Engineer: The target is the carrier domain of tyrocidine synthase 3 from Brevibacillus parabrevis: APRNEWEAKLAAIWESVLGVEPIGVHDHFFELGGHSLKAMHVISLLQRSFQVDVPLKVLFESPTIAGLAPLVAAAR

The starting antibody Fv, with heavy (HC) and light (LC) chains each numbered sequentially, is: VH: QVQLQQPGAELVKPGASVKLSCKASGYTFTNYEMNWVKQRPGQGLEWIGNVLPKLGSINYNEKFKNKATLTVDTSSSTAYMQLSSLTSDDSAFYYCVRFDFNGFDYWGQGTLVTVSA VL: EIVMTQAAPSVPVTPGESVSISCRSSKSLLVGEDVLYLNWFLQRPGQSPQLLIYRASNRASGVPDRFSGSGSETAFTLRTSRVEAEDVGVYYCMQFKQLPFTFGSGTKLELK

Folding the sequences together gives this model.
């Protein structure tokens, strides 16, 4: 379960992109059916919804919500 | 099967407002951005804005941000666009369009808005 | 804003001909190493647009294999190898790399 506001925001985006609910904060994006095109969509939705620019590589390097959330928060 | 159902036509007077609806079925409404596109008869296409219902986040084309107001009702899987202060320049087809990661994959039939005294 | 240019407003054709329709973007539509955020739509008379080609080169479901798309960062081409009567309509390119999403002005495919 999401533990803070950024984890909740990321969970909502991942649920939209992956079509899977609920998503745990330690679940792995690519084990849940993610791939590079869906990862690009996540990055696009972060920019459109929250005006946060995160390089695509960051999602590949930190593929859980728990790992990604502090990076997204810092990139604001 | 994915369907986006729009009323066929709306006749409105200059200066008034109109609220256009787009009823979605056949998919999980909250997981996909809903977009709106304007097409004057016989002319090209302009993107107006979108909403992601799961977050309620909205983006507007700057050209339309003082003309259009986008909302959703997730309980009825319906997206709405209100157009305000109507003029003859607003007479057009207005489409709702679903966005998935491959782009605009399903379009409504469009609503023809006619602004006439 | 990314400007999409379709230089030809119309292309007259005879059934059975091969045709190409061009689209250019004012900025690169490349995302990552190899993904092009360019779609093509066909709007037949009296109908809403329908997705024809996505990400420059992929046919949408139900689109005949006579349609193909190609392109590079800023220059894109839609081809159809044997024009049929049902192919008549207006073809639009669209970029979805950045907001606002923008369309070309359209190229009308007309029977001679």
């Amino acid at each position: 379960a999401p533990r803070n506001e950024w984890e909740a925001k990321l969970a909502a985006i991942w649920e939209s992109v992956l079509g899977v609910e609920p998503i745990g904060v330690h679940d792995h994006f690519f084990e849940l059916g993610g791939h590079s095109l869906k990862a690009m969509h996540v990055i696009s939705l972060l920019q459109r919804s929250f005006q946060v620019d995160v390089p695509l590589k960051v999602l590949f390097e930190s593929p859980t919500i728990a790992g990604l959330a502090p990076l997204v928060a810092a990139a604001r | 099967q994915v369907q986006l159902q729009q009323p066929g036509a709306e006749l409105v007077k200059p200066g008034a407002s109109v609220k256009l609806s787009c009823k979605a079925s056949g998919y999980t409404f909250t997981n996909y951005e809903m977009n709106w596109v304007k097409q004057r008869p016989g002319q090209g296409l302009e993107w107006i804005g979108n909403v992601l219902p799961k977050l309620g986040s909205i983006n507007y084309n700057e050209k339309f941000k003082n003309k259009a107001t986008l909302t959703v009702d997730t309980s009825s899987s319906t997206a709405y666009m209100q157009l305000s202060s109507l003029t003859s320049d607003d007479s057009a087809f207005y489409y709702c369009v679903r966005f998935d990661f491959n782009g605009f994959d399903y379009w409504g039939q469009g609503t023809l808005v006619t602004v006439s005294a | 804003e990314i400007v999409m240019t379709q230089a030809a407003p119309s292309v007259p054709v005879t059934p059975g001909e091969s045709v190409s329709i061009s689209c250019r973007s004012s900025k690169s539509l490349l995302v990552g190493e190899d993904v092009l955020y360019l779609n093509w739509f066909l709007q037949r008379p009296g109908q809403s647009p329908q997705l024809l080609i996505y990400r420059a080169s992929n046919r949408a479901s139900g689109v005949p294999d006579r349609f193909s798309g190609s392109g590079s960062e800023t220059a894109f081409t839609l081809r159809t190898s044997r024009v049929e009567a049902e192919d008549v309509g207006v073809y639009y390119c669209m970029q979805f790399k950045q907001l606002p999403f923008t369309f070309g002005s359209g190229t009308k495919l007309e029977l001679k």

Where does it sit?

Analyst: On a mostly helical surface, with HC near the target's Ser16, His41 and Ser49, LC near Leu37 and Met40, and both at Arg48. Residues without a chain label are the target's. All structures and outcomes here are computed predictions, untested by experiment.

Engineer: Good or bad for predicted binding: HC S57T and F99Y with LC L99V?

Analyst: Good, and this mutant becomes the reference. HC Thr57 keeps serine's hydrogen bond to Ser49, HC Tyr99 still lies against His41, and LC Val99 still meets Arg48. These conservative changes may refine the fit, but the contacts single out none.

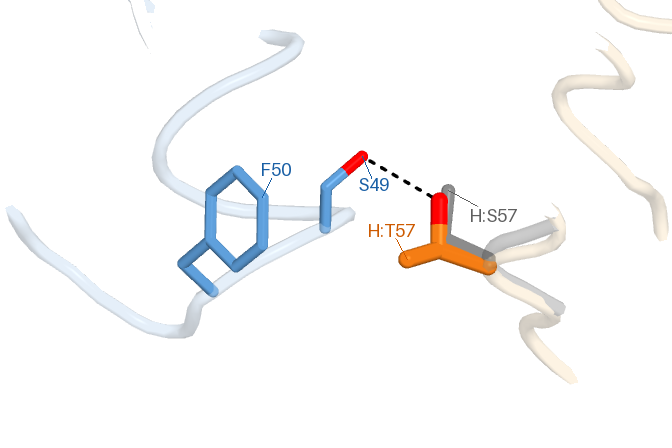
HC S57T beside target Ser49 and Phe50, with the old side chain gray, the new orange and the target blue. These views use one predicted model apiece and draw its polar contacts as dashes; some don't hold up in repeat predictions, and the text doesn't count them.

Engineer: Does HC K54Q improve predicted recognition?

Analyst: No, it worsens sharply, and the antibody has no reliable placement. In CDR-H2, HC Lys54 packs against Ala12, Glu15 and Ser16 and forms salt bridges with Glu15 and Glu21. Neutral glutamine cannot supply that charge pairing, which probably explains the loss.

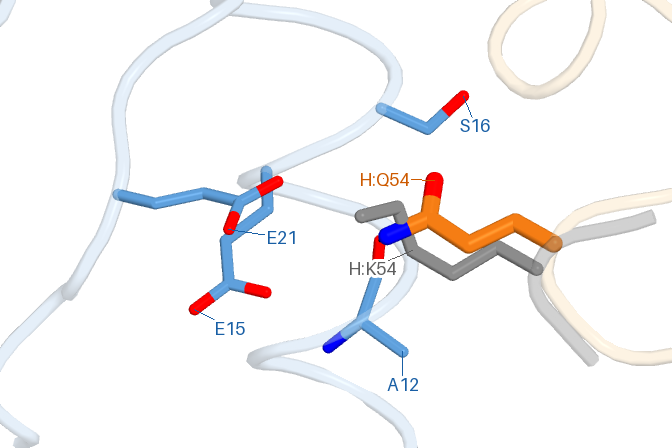
HC K54Q near target Ala12, Glu15, Ser16 and Glu21.

Engineer: With HC Y32W and N59R plus LC Y37E, is affinity expected to rise or fall?

Analyst: It falls steeply in the prediction, leaving the pose uncertain. The original tyrosines only graze Ser16 and Met40, whereas HC Asn59 hydrogen-bonds to the Arg48 backbone. Arginine there might repel Arg48, though the other changes could contribute.

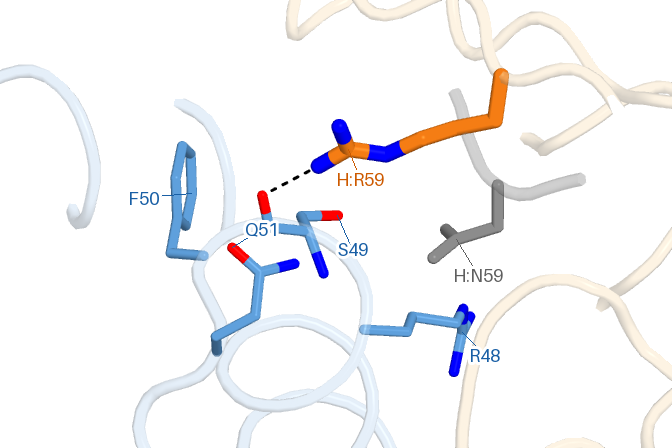
HC N59R near target Arg48, Ser49 and Gln51.

Engineer: Is modelled binding stronger or weaker with HC L52F?

Analyst: Stronger, making this the reference. Leucine rests on Leu45; phenylalanine keeps that contact and also reaches Ser16, so its broad ring seems to fill the space between them. HC Glu33 also gains packing against Arg48, while HC Lys54 loses its packing against Glu15.

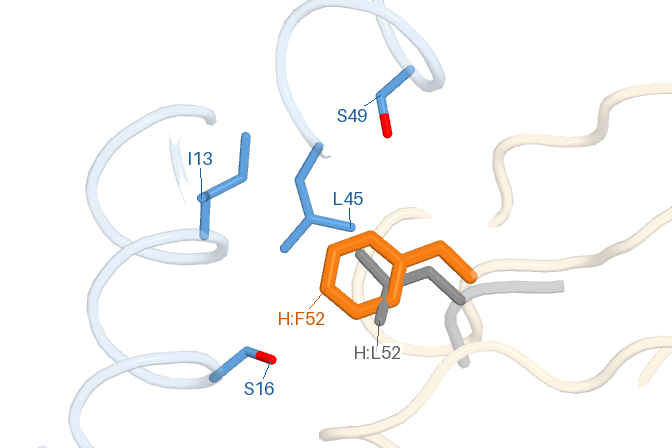
HC L52F with target Ser16 and Leu45.

Engineer: Are HC L55T, LC V35G and LC Y37T good or bad for predicted binding?

Analyst: Very bad, with no dependable pose. HC Leu55 covers a hydrophobic patch of Ala12, Ile13 and Phe50, LC Val35 touches Leu37 and Met40, and LC Tyr37 meets Met40. All the replacements are smaller, so lost packing is plausible, without one clear culprit.

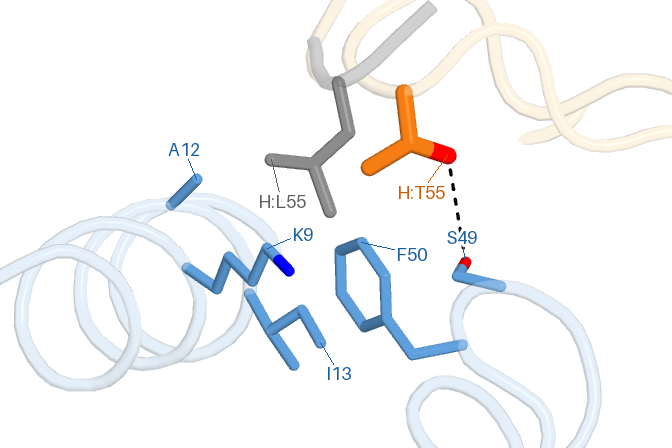
HC L55T near target Ala12, Ile13 and Phe50.

Engineer: Do HC N31E, N50D and L55E improve predicted recognition?

Analyst: No, it worsens greatly, and the docking becomes doubtful. HC Asn31 contacts Ser16, and HC Asn50 merely brushes Arg48. Glutamate replacing HC Leu55 would bring charge to the hydrophobic patch, a likely cost, though not one tested alone.

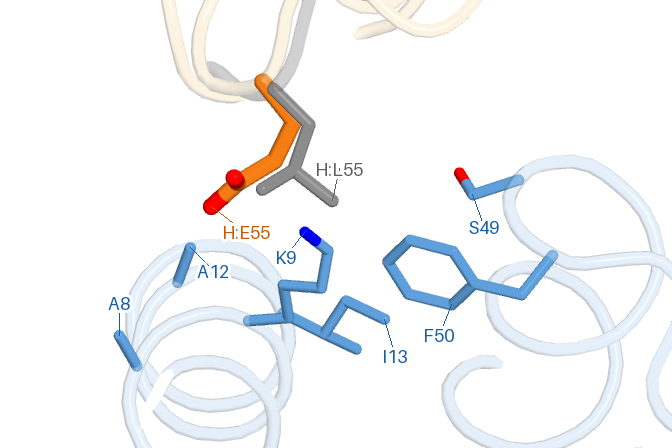
HC L55E, overlaid on the reference pose, near target Ala12, Ile13 and Phe50.

Engineer: Does a mutant with HC Y32H, HC D100T and LC V35E gain or lose predicted affinity?

Analyst: It gains, and takes over as the reference. Neither HC position touches the target consistently, before or after. LC Glu35 lies against Leu37 and Met40 as valine does, presumably through its side-chain carbons. The contacts leave the gain unexplained.

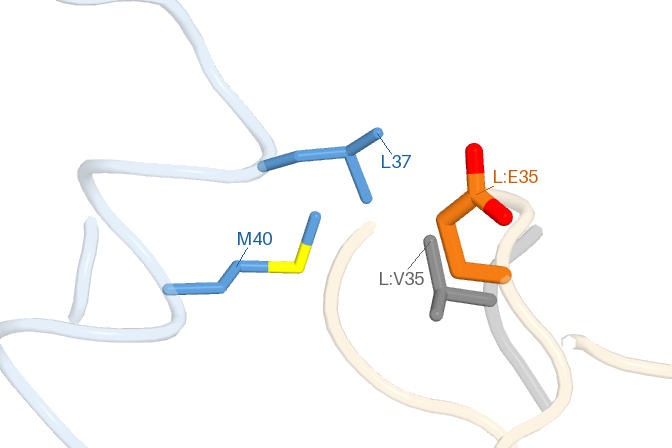
LC V35E beside target Leu37 and Met40.

Engineer: Stronger or weaker in the model: HC N59W?

Analyst: Much weaker. Tryptophan packs against Arg48 and Gln51 but gives up asparagine's hydrogen bond to the Arg48 backbone. Although HC Asn31 gains a backbone hydrogen bond to Ser16, HC Leu55 loses Ile13 and HC Tyr99 loses His41. Extra bulk here may shift the whole interface.

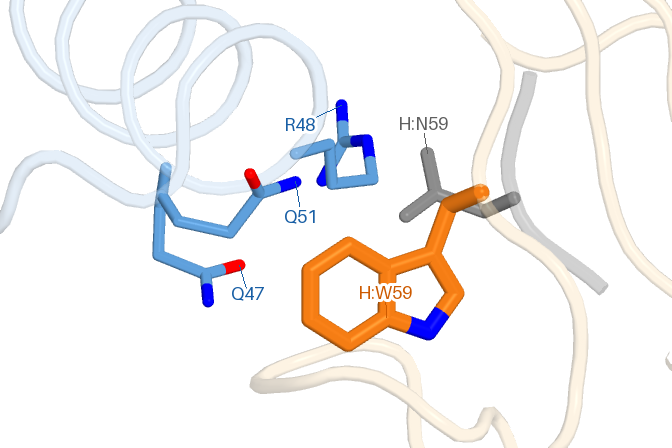
HC N59W near target Gln47, Arg48 and Gln51.

Engineer: Good or bad for predicted binding: HC K54F and Y99K with LC G32V?

Analyst: Very bad; no convincing complex emerges. Phenylalanine cannot form the salt bridge from HC Lys54 to Glu21, echoing the glutamine result. Lysine also replaces the ring against His41 and Arg48, where positive charge may be unwelcome. LC Gly32 only skims Met40 and Leu56.

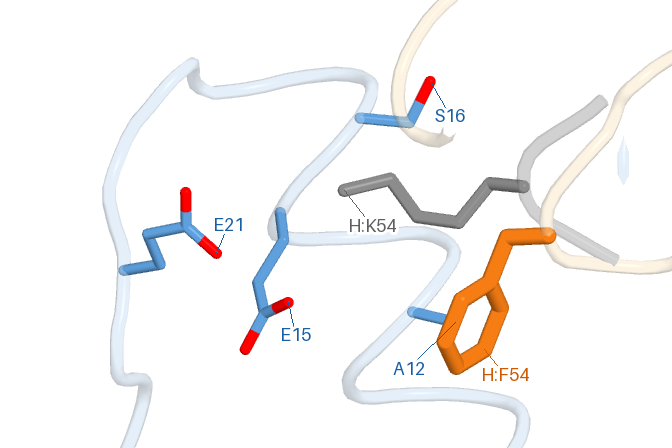
HC K54F near target Ala12, Glu15, Ser16 and Glu21.

Engineer: Does predicted recognition improve with HC N31D, HC T57Y and LC F101V?

Analyst: No, it drops heavily, and the placement is unreliable. The original residues contact Ser16, Ser49 and Arg48, respectively. Tyrosine may be too long to keep threonine's hydrogen bond, and valine offers Arg48 less surface than a ring, but their effects cannot be separated.

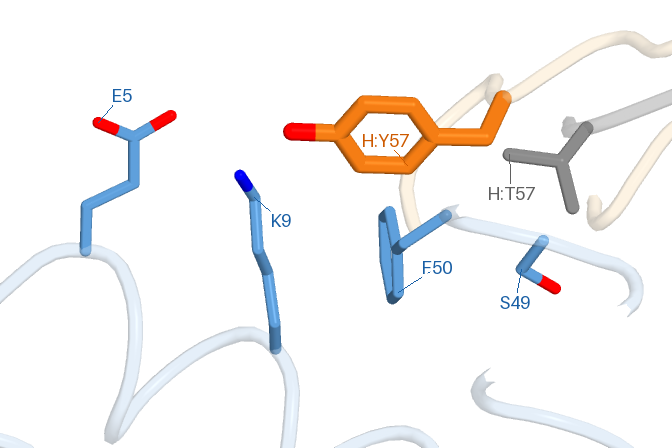
HC T57Y near target Lys9, Ser49 and Phe50.

Engineer: Is affinity predicted to be gained or lost with HC N50I, HC Y99L and LC V99M?

Analyst: Lost, by a wide margin. All these positions stay near Arg48, but HC Leu99 lacks tyrosine's contact with His41. HC Asn59 also loses packing on Arg48, and LC Arg55 on Leu37. New contacts, HC Thr57 against Phe50 and a hydrogen bond from LC Tyr37 to Ser44, apparently don't compensate.

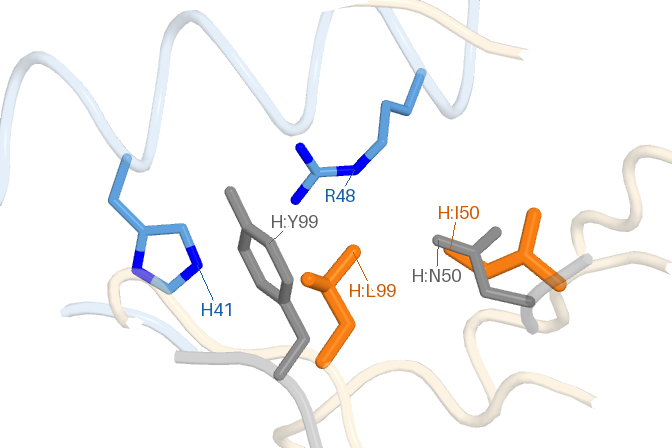
HC Y99L and N50I with target His41 and Arg48.

Engineer: Stronger or weaker predicted binding for HC F101V with LC G32N and V99P?

Analyst: About equal, so the reference stays. In CDR-H3, valine preserves phenylalanine's contacts with Leu37 and His41. LC Asn32 meets Met40 and Leu56 more fully than glycine, and LC Pro99 retains Arg48. These positions look tolerant, although opposing effects could cancel.

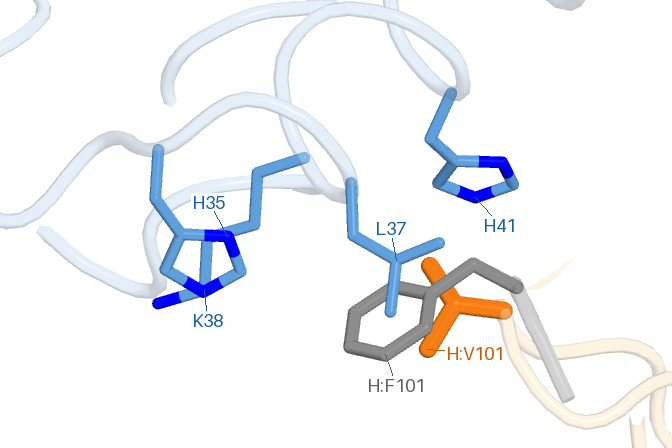
HC F101V near target Leu37, Lys38 and His41.

Engineer: Is HC F52I good or bad in the prediction?

Analyst: Very bad. Isoleucine keeps Leu45 but misses Ser16, as leucine does, suggesting that the ring's reach matters. HC Asn31 also loses Ser16, and HC Glu33 and Tyr99 lose packing against Arg48. HC Glu33 gains a hydrogen bond to His41, and HC Phe101 reaches Lys38, without offsetting the loss.

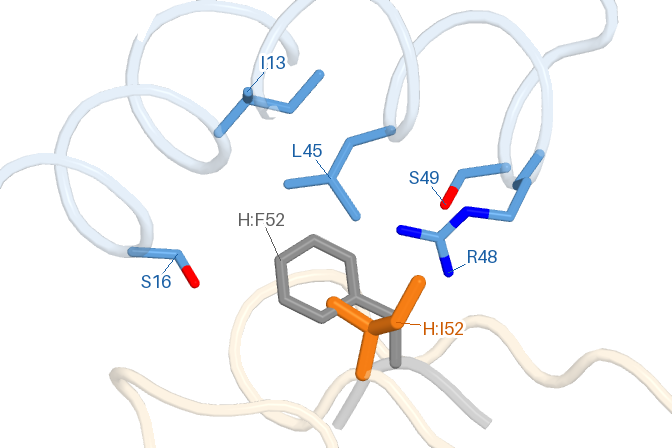
HC F52I near target Ser16, Leu45 and Arg48.

Engineer: Do HC F52Y and L55I with LC R55Q give better predicted recognition?

Analyst: No, far poorer, with no trustworthy arrangement. Tyrosine adds a hydroxyl to the ring between Ser16 and Leu45, isoleucine reshapes the side chain covering Ala12, Ile13 and Phe50, and glutamine shortens the one reaching Leu37. The fit may be exacting, but any of them could be responsible.

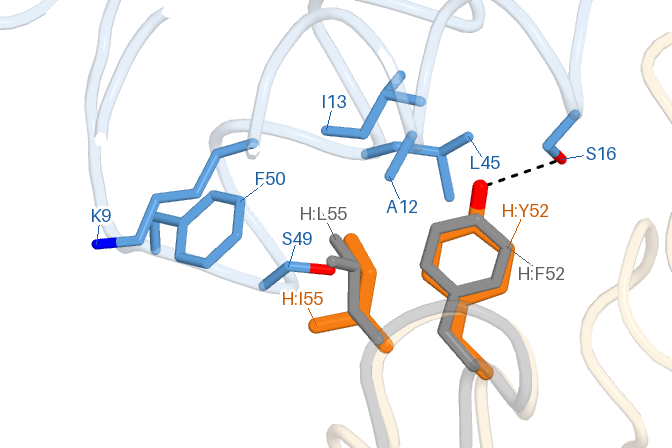
HC L55I and F52Y near target Ile13, Ser16, Leu45 and Phe50.

Engineer: Does HC E33L gain or lose computed affinity?

Analyst: It loses a great deal, and the pose is unresolved. In CDR-H1, HC Glu33 packs against Leu45 and Arg48 and forms a salt bridge with the latter. Leucine could suit Leu45 but cannot pair with arginine, so the charge appears important.

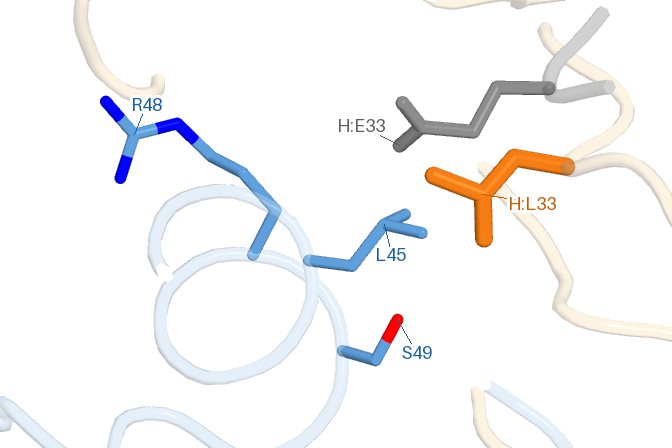
HC E33L near target Leu45, Arg48 and Ser49.

Engineer: Which design comes out best?

Analyst: The one carrying HC Y32H, L52F, S57T, F99Y and D100T with LC V35E and L99V, confidently placed and predicted to bind far better than the start: VH: QVQLQQPGAELVKPGASVKLSCKASGYTFTNHEMNWVKQRPGQGLEWIGNVFPKLGTINYNEKFKNKATLTVDTSSSTAYMQLSSLTSDDSAFYYCVRYTFNGFDYWGQGTLVTVSA VL: EIVMTQAAPSVPVTPGESVSISCRSSKSLLVGEDELYLNWFLQRPGQSPQLLIYRASNRASGVPDRFSGSGSETAFTLRTSRVEAEDVGVYYCMQFKQVPFTFGSGTKLELK

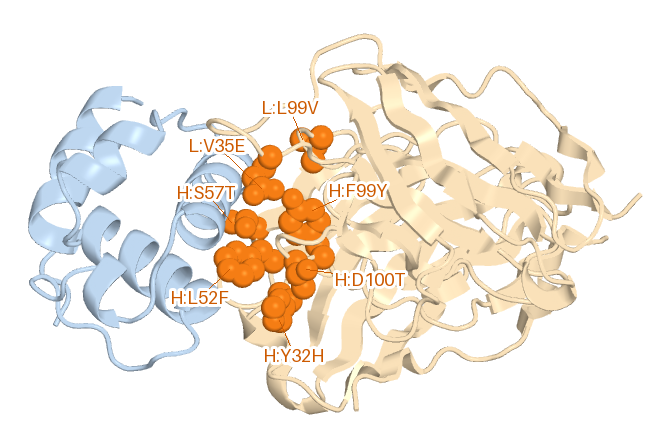
The final complex, with the target pale blue, the antibody pale orange and changed side chains as orange spheres.

Engineer: What does this target want from a binder?

Analyst: The predictions favor complementary charges, HC Glu33 for Arg48 and HC Lys54 for Glu21, plus HC Phe52 spanning Ser16 and Leu45 and compact HC Asn59 bonding to the Arg48 backbone. Each is supported by a single change.

Less directly, they favor HC Leu55 on the hydrophobic patch, a small hydroxyl side chain at HC 57 for Ser49, and an aromatic at HC 99 against His41. HC 101 and LC 35 appear more flexible. They argue against neutralizing either salt bridge, shrinking the ring at HC 52, or crowding HC 59.